# Designing a minibinder for an ArsR-type protein

How can a small helical protein grip a surface that mixes exposed hydrocarbon with polar groups and positive charge? That is the problem posed by this site on an HTH ArsR-type domain-containing protein from Gemmatimonadota.

Target: MPNTHLVRAIEPAALARAADIIKLLGHAERLKIVEVLENNAATVTEIQDALDLPQAIVSQHLAKMRGCDIVAARRDGNHVYYRIVEPKVHHILNCIRHCDT

Starting binder, 94 residues: SYRSLFRNLSEEEKRKKREEARQFYELMKGEDPPFAEKLLKLLEEGDYELAYAFVLYKIAKDTPVAAELLKEEKGVTEEIYEEMKRDYDEIMRQ

All structures and effects here come from computational prediction, not measurement. Each variant alters the running best, initially the starting binder, and only improvements are carried forward.

## 1. E20I and E31S

Problem: Binder E20 rests on target P54 and A56, hydrogen-bonding to A56's backbone, while binder E31 forms a salt bridge with target R30. Do E20I and E31S improve predicted affinity?

Solution: No, it is much poorer, and no reliable complex emerges. Both replacements remove polar interactions, so either could be responsible.

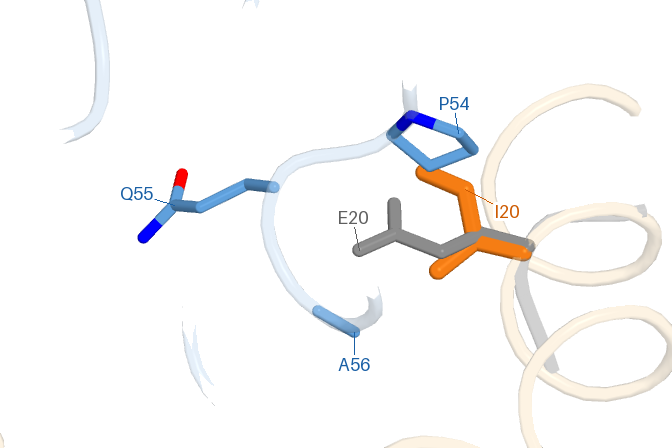
E20I overlaid on the earlier pose near target P54, Q55 and A56, with the old side chain gray, the new orange and target residues blue. Here and below, any dashes link polar atoms that lie close in one sampled model; a bond that most other predictions lack is treated as absent in the text.

## 2. Q23L

Problem: Binder Q23, in helix 2, lies against target P54 and I57. Does Q23L weaken or strengthen the modelled grip?

Solution: It weakens it, leaving the placement uncertain. Leucine matches these nonpolar neighbours chemically, but its branched shape may fit poorly.

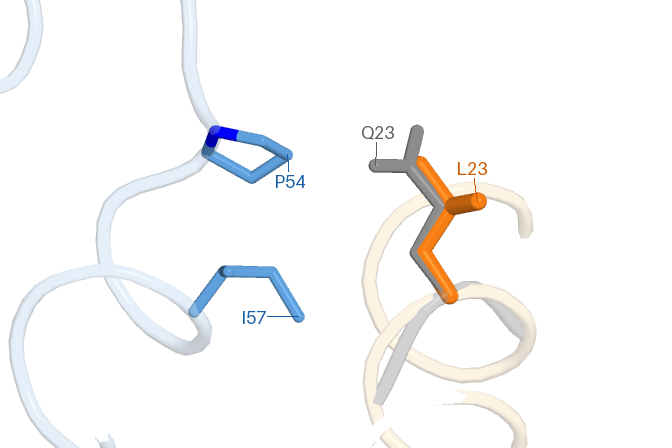
Q23L overlaid on the earlier pose, near target P54 and I57.

## 3. L27V

Problem: Binder L27, one turn along, meets I57, Q60 and H61 on a target helix. Could L27V boost predicted binding?

Solution: No, it likely reduces binding sharply, and no convincing pose appears. Valine is nonpolar too, but perhaps too short to fill the space.

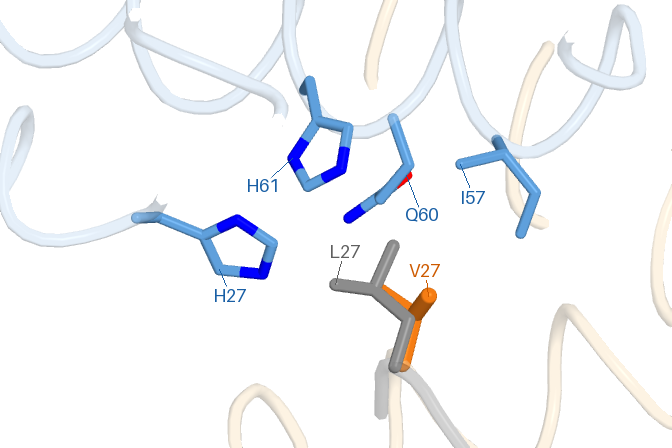
L27V beside target H27, I57, Q60 and H61.

## 4. L27S and E73Q

Problem: Binder L27 contacts target I57, Q60 and H61, while binder loop residue E73 only grazes target N78. Would L27S with E73Q disrupt predicted binding?

Solution: Yes, severely, with no dependable placement. Losing leucine's bulk is a plausible cause, though the replacements are not separated.

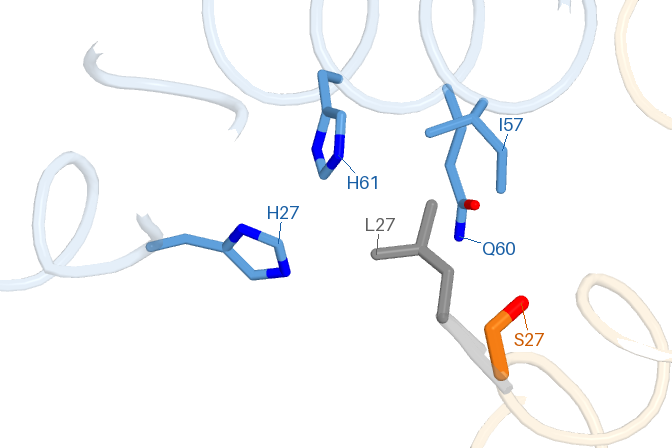
L27S beside target H27, I57, Q60 and H61.

## 5. I59F

Problem: Binder I59, in helix 4, sits against target A56 and S59. Does I59F give better predicted affinity than the running best?

Solution: No, far poorer, and the binding position is unresolved. A rigid ring may be difficult to accommodate against this helix.

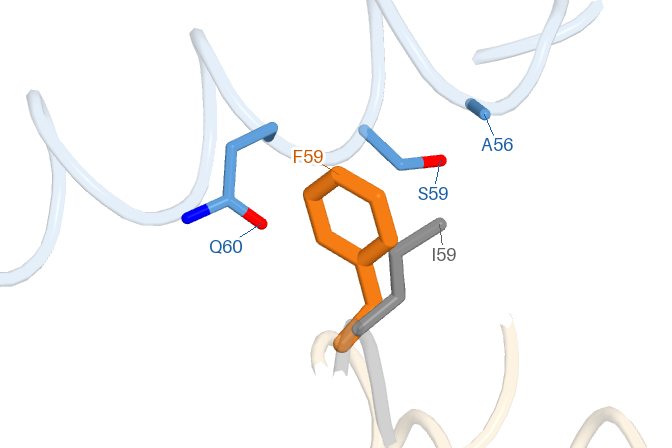
I59F overlaid on the earlier pose, near target A56, S59 and Q60.

## 6. V65K

Problem: Binder V65, in helix 5, touches V80 on a target strand. Is the modelled grip weaker or stronger with V65K?

Solution: Weaker, with no trustworthy pose. Lysine probably suits a nonpolar contact poorly, especially on an arginine-rich surface.

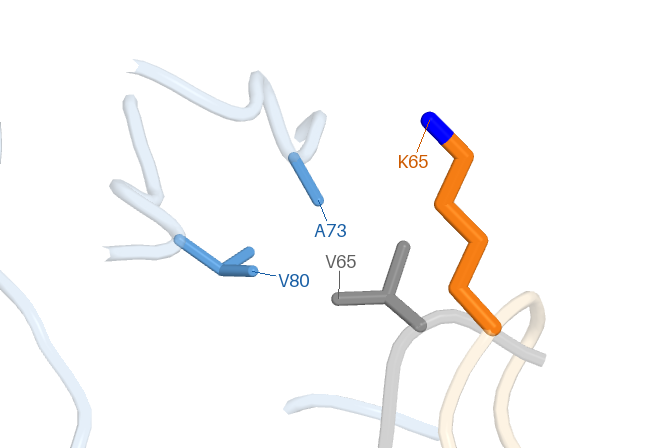
V65K beside target A73 and V80.

## 7. E31S

Problem: Binder E31 pairs with target R30. Could E31S alone boost predicted binding?

Solution: No, binding likely drops steeply, and the complex becomes uncertain. Short, neutral serine cannot make the salt bridge, which may anchor this part of helix 2.

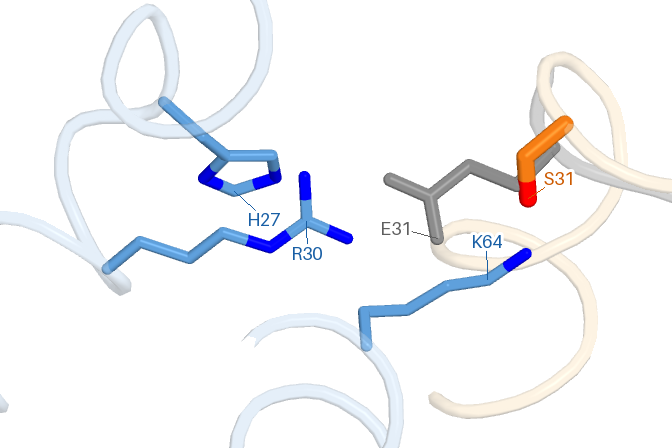
E31S overlaid on the earlier pose, near target H27, R30 and K64.

## 8. E68N and K74R

Problem: Binder E68 forms a salt bridge with target R75, and binder K74 hydrogen-bonds to target Q55. Would E68N with K74R disrupt predicted binding?

Solution: Yes, badly, and no reliable arrangement is found. The lost negative charge, the bulkier arginine tip, or both could be responsible.

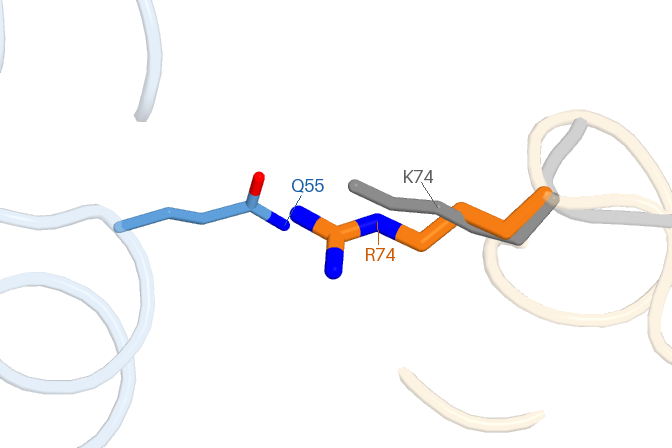
K74R overlaid on the earlier pose, near target Q55.

## 9. E20P

Problem: Binder E20 touches target P54 and hydrogen-bonds to the backbone of target A56. Does E20P improve predicted affinity?

Solution: No, it is much poorer, without a credible pose. Proline cannot reproduce that bond and may also distort helix 2.

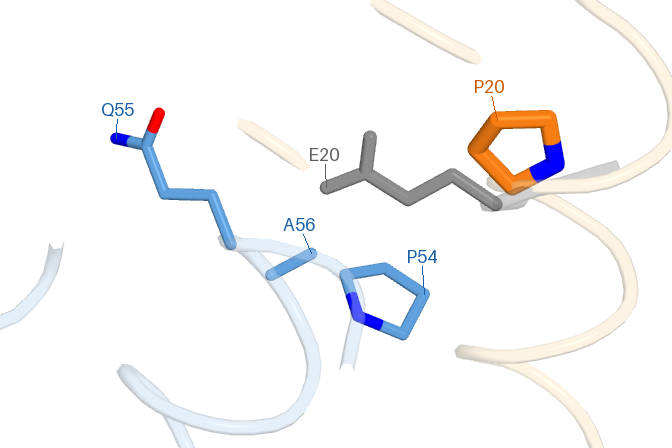
E20P overlaid on the earlier pose, near target P54, Q55 and A56.

## 10. Q23M

Problem: Binder Q23 leans on target P54 and I57. Does Q23M loosen or tighten the modelled grip?

Solution: It tightens it, and this variant becomes the running best. M23 keeps both neighbours. Methionine probably combines glutamine's reach with a more nonpolar surface, flexing where leucine cannot.

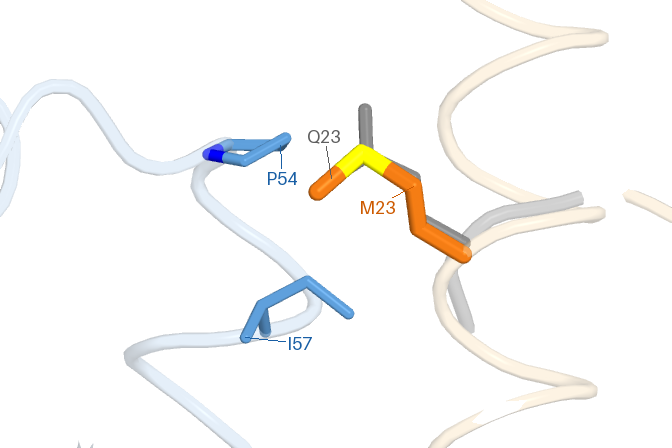
Q23M beside target P54 and I57.

## 11. E20H and L27S

Problem: Binder E20 holds target P54 and A56, while binder L27 touches target H27, I57, Q60 and H61. Could E20H with L27S boost predicted binding?

Solution: No, it likely cuts binding drastically, leaving the placement unsettled. Both a backbone hydrogen bond and nonpolar packing are at stake, so neither replacement can be singled out.

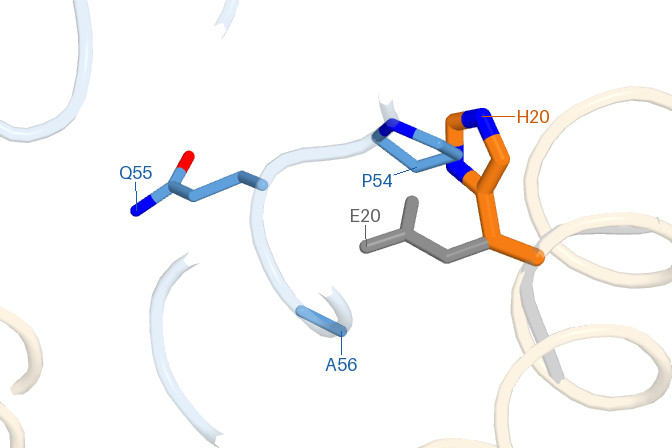
E20H overlaid on the earlier pose, near target P54, Q55 and A56.

## 12. P64E and E68D

Problem: In helix 5, binder P64 has no consistent target contact, and binder E68 pairs with target R75. Would P64E with E68D disrupt predicted binding?

Solution: No, they enhance it, and both enter the running best. E64 also lacks a consistent partner and D68 only brushes target R75, while binder T63 now meets target A63. Extra negative charge or a shifted backbone might help, but the contacts do not clearly explain the gain.

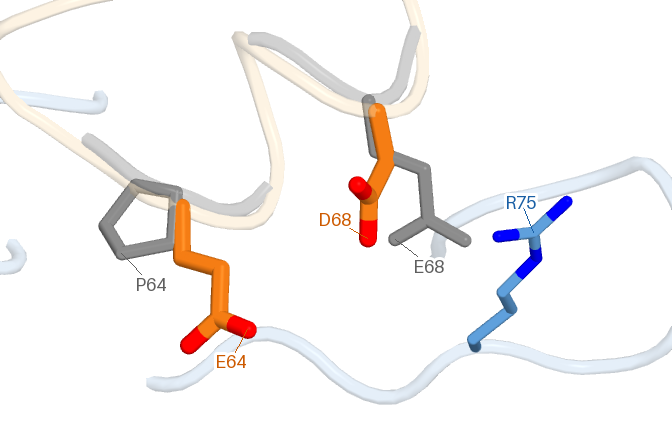
E68D and P64E, shown with target R75.

## 13. L27K

Problem: Binder L27 nestles against target I57, Q60 and H61. Does L27K give better predicted affinity than the running best?

Solution: No, far poorer, with no convincing complex. Lysine has length, but burying its charged tip is probably costly.

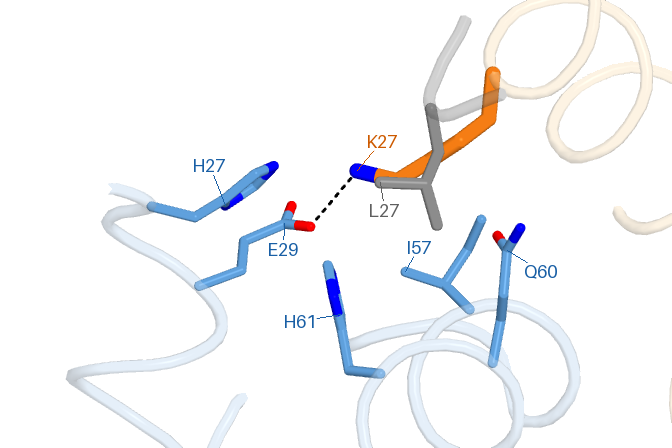
L27K beside target H27, E29, I57, Q60 and H61.

## 14. I59F

Problem: Binder I59 still rests on target A56 and S59. In the current running best, does I59F weaken or strengthen the modelled grip?

Solution: It weakens it. F59 keeps both neighbours and adds target Q55, and binder E31 reaches target K64. However, binder E20 loses its packing and hydrogen bond with target A56, and binder M23 leaves target I57. The ring may be nudging helix 2 aside.

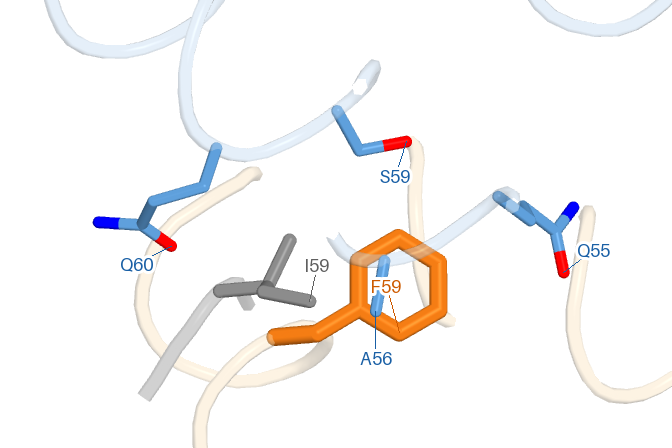
I59F beside target Q55, A56, S59 and Q60.

## 15. K16R and L27E

Problem: Binder K16 has no lasting target contact, whereas binder L27 touches target I57, Q60 and H61. Could K16R with L27E boost predicted binding?

Solution: No, binding likely falls greatly, and no dependable pose results. A charge in leucine's place is the likelier cause, though it is not tested alone.

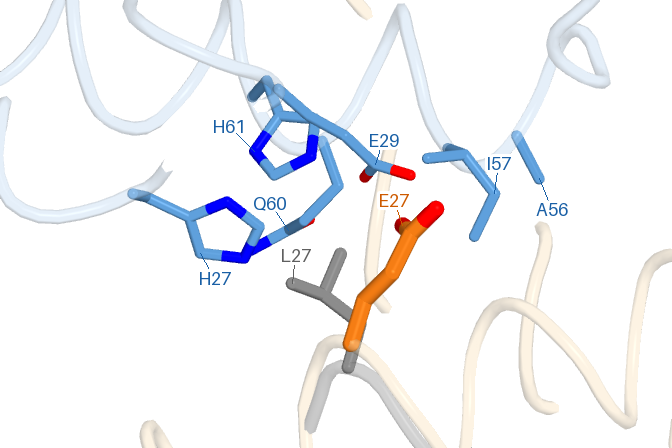
L27E overlaid on the earlier pose, near target H27, E29, A56, I57, Q60 and H61.

## 16. M23D

Problem: Binder M23 covers target P54 and I57. Would M23D disrupt predicted binding?

Solution: Yes, severely. D23 loses target P54 and scarcely reaches target I57. Aspartate seems too short and polar for this patch.

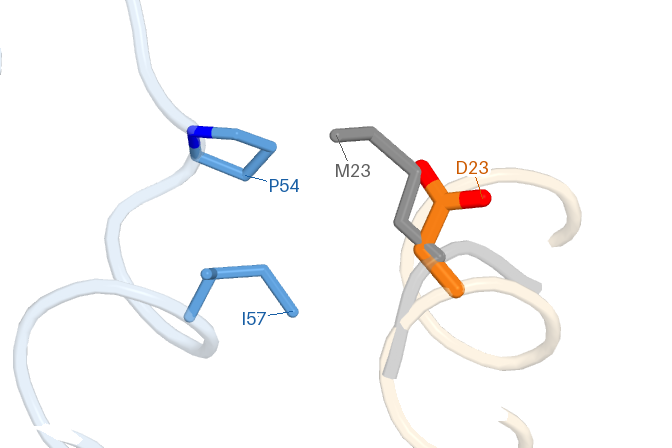
M23D beside target P54 and I57.

## 17. L27N

Problem: Binder L27 fits against target I57, Q60 and H61. Does L27N improve predicted affinity?

Solution: No, it is much poorer, and the placement is unreliable. Asparagine resembles leucine in shape, suggesting that nonpolar character matters as well as size.

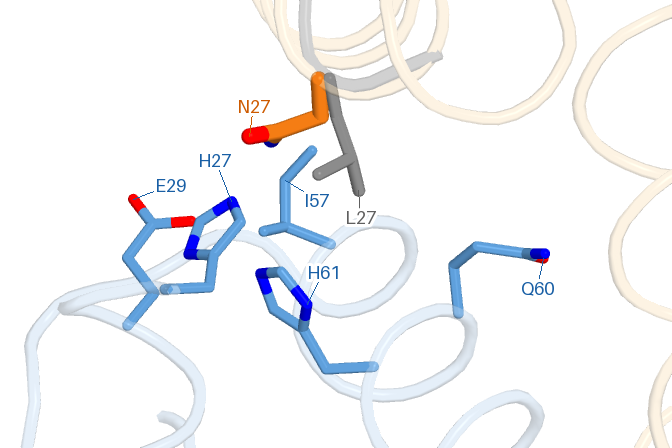
L27N beside target H27, E29, I57, Q60 and H61.

## 18. T63D

Problem: Binder loop residue T63 touches target A63. Is the modelled grip weaker or stronger with T63D?

Solution: Much stronger, making this variant the running best. D63 keeps that contact and forms a salt bridge with target R66, while binder I59 gains target Q60. The charge pair probably outweighs two losses: binder V65's contact with target V80, and binder K74's hydrogen bond to target Q55.

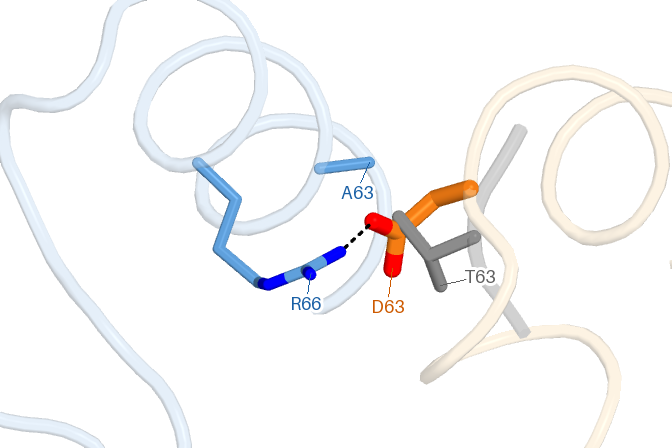
T63D beside target A63 and R66.

## 19. E31H

Problem: Binder E31 still pairs with target R30. Could E31H boost predicted binding?

Solution: No, it likely reduces binding sharply. H31 merely skims target H27, the salt bridge disappears, and binder I59 loses target Q60. As with serine, the missing negative charge is the probable cause.

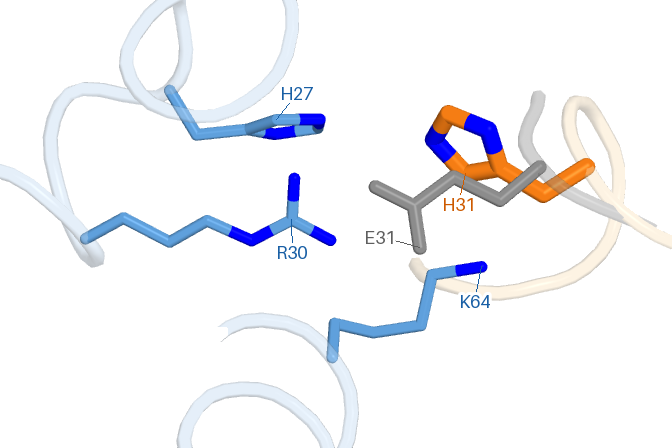
E31H beside target H27, R30 and K64.

## What this target wants

The best design is variant 18, carrying Q23M, T63D, P64E and E68D. It has a confidently modelled interface and far better predicted binding than the start.

Final binder: SYRSLFRNLSEEEKRKKREEARMFYELMKGEDPPFAEKLLKLLEEGDYELAYAFVLYKIAKDDEVAADLLKEEKGVTEEIYEEMKRDYDEIMRQ

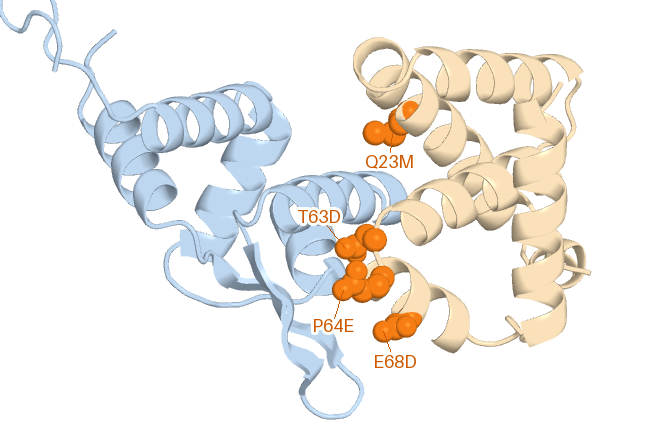
The final complex, with the target pale blue, the binder pale orange and changed side chains as orange spheres.

The predictions favor a closely fitted nonpolar centre on the target's P54–H61 stretch: flexible methionine at binder position 23, leucine at 27 and isoleucine at 59. Binder F24 and M28 add packing there, while binder V65 and L69 reach target strand residues A73 and V80, respectively. Of these four, only V65 is tested.

Around that centre, they favor acidic side chains. Binder E31 pairs with target R30, binder D63 and E64 with target R66, and binder E72 with target R75, although the last two glutamates' roles are not isolated. Binder E20 hydrogen-bonds to the backbone of target Q55 and A56.

On the binder, the predictions argue against proline at 20, leucine or aspartate at 23, smaller or polar residues at 27, losing the charge at 31, phenylalanine at 59 and lysine at 65.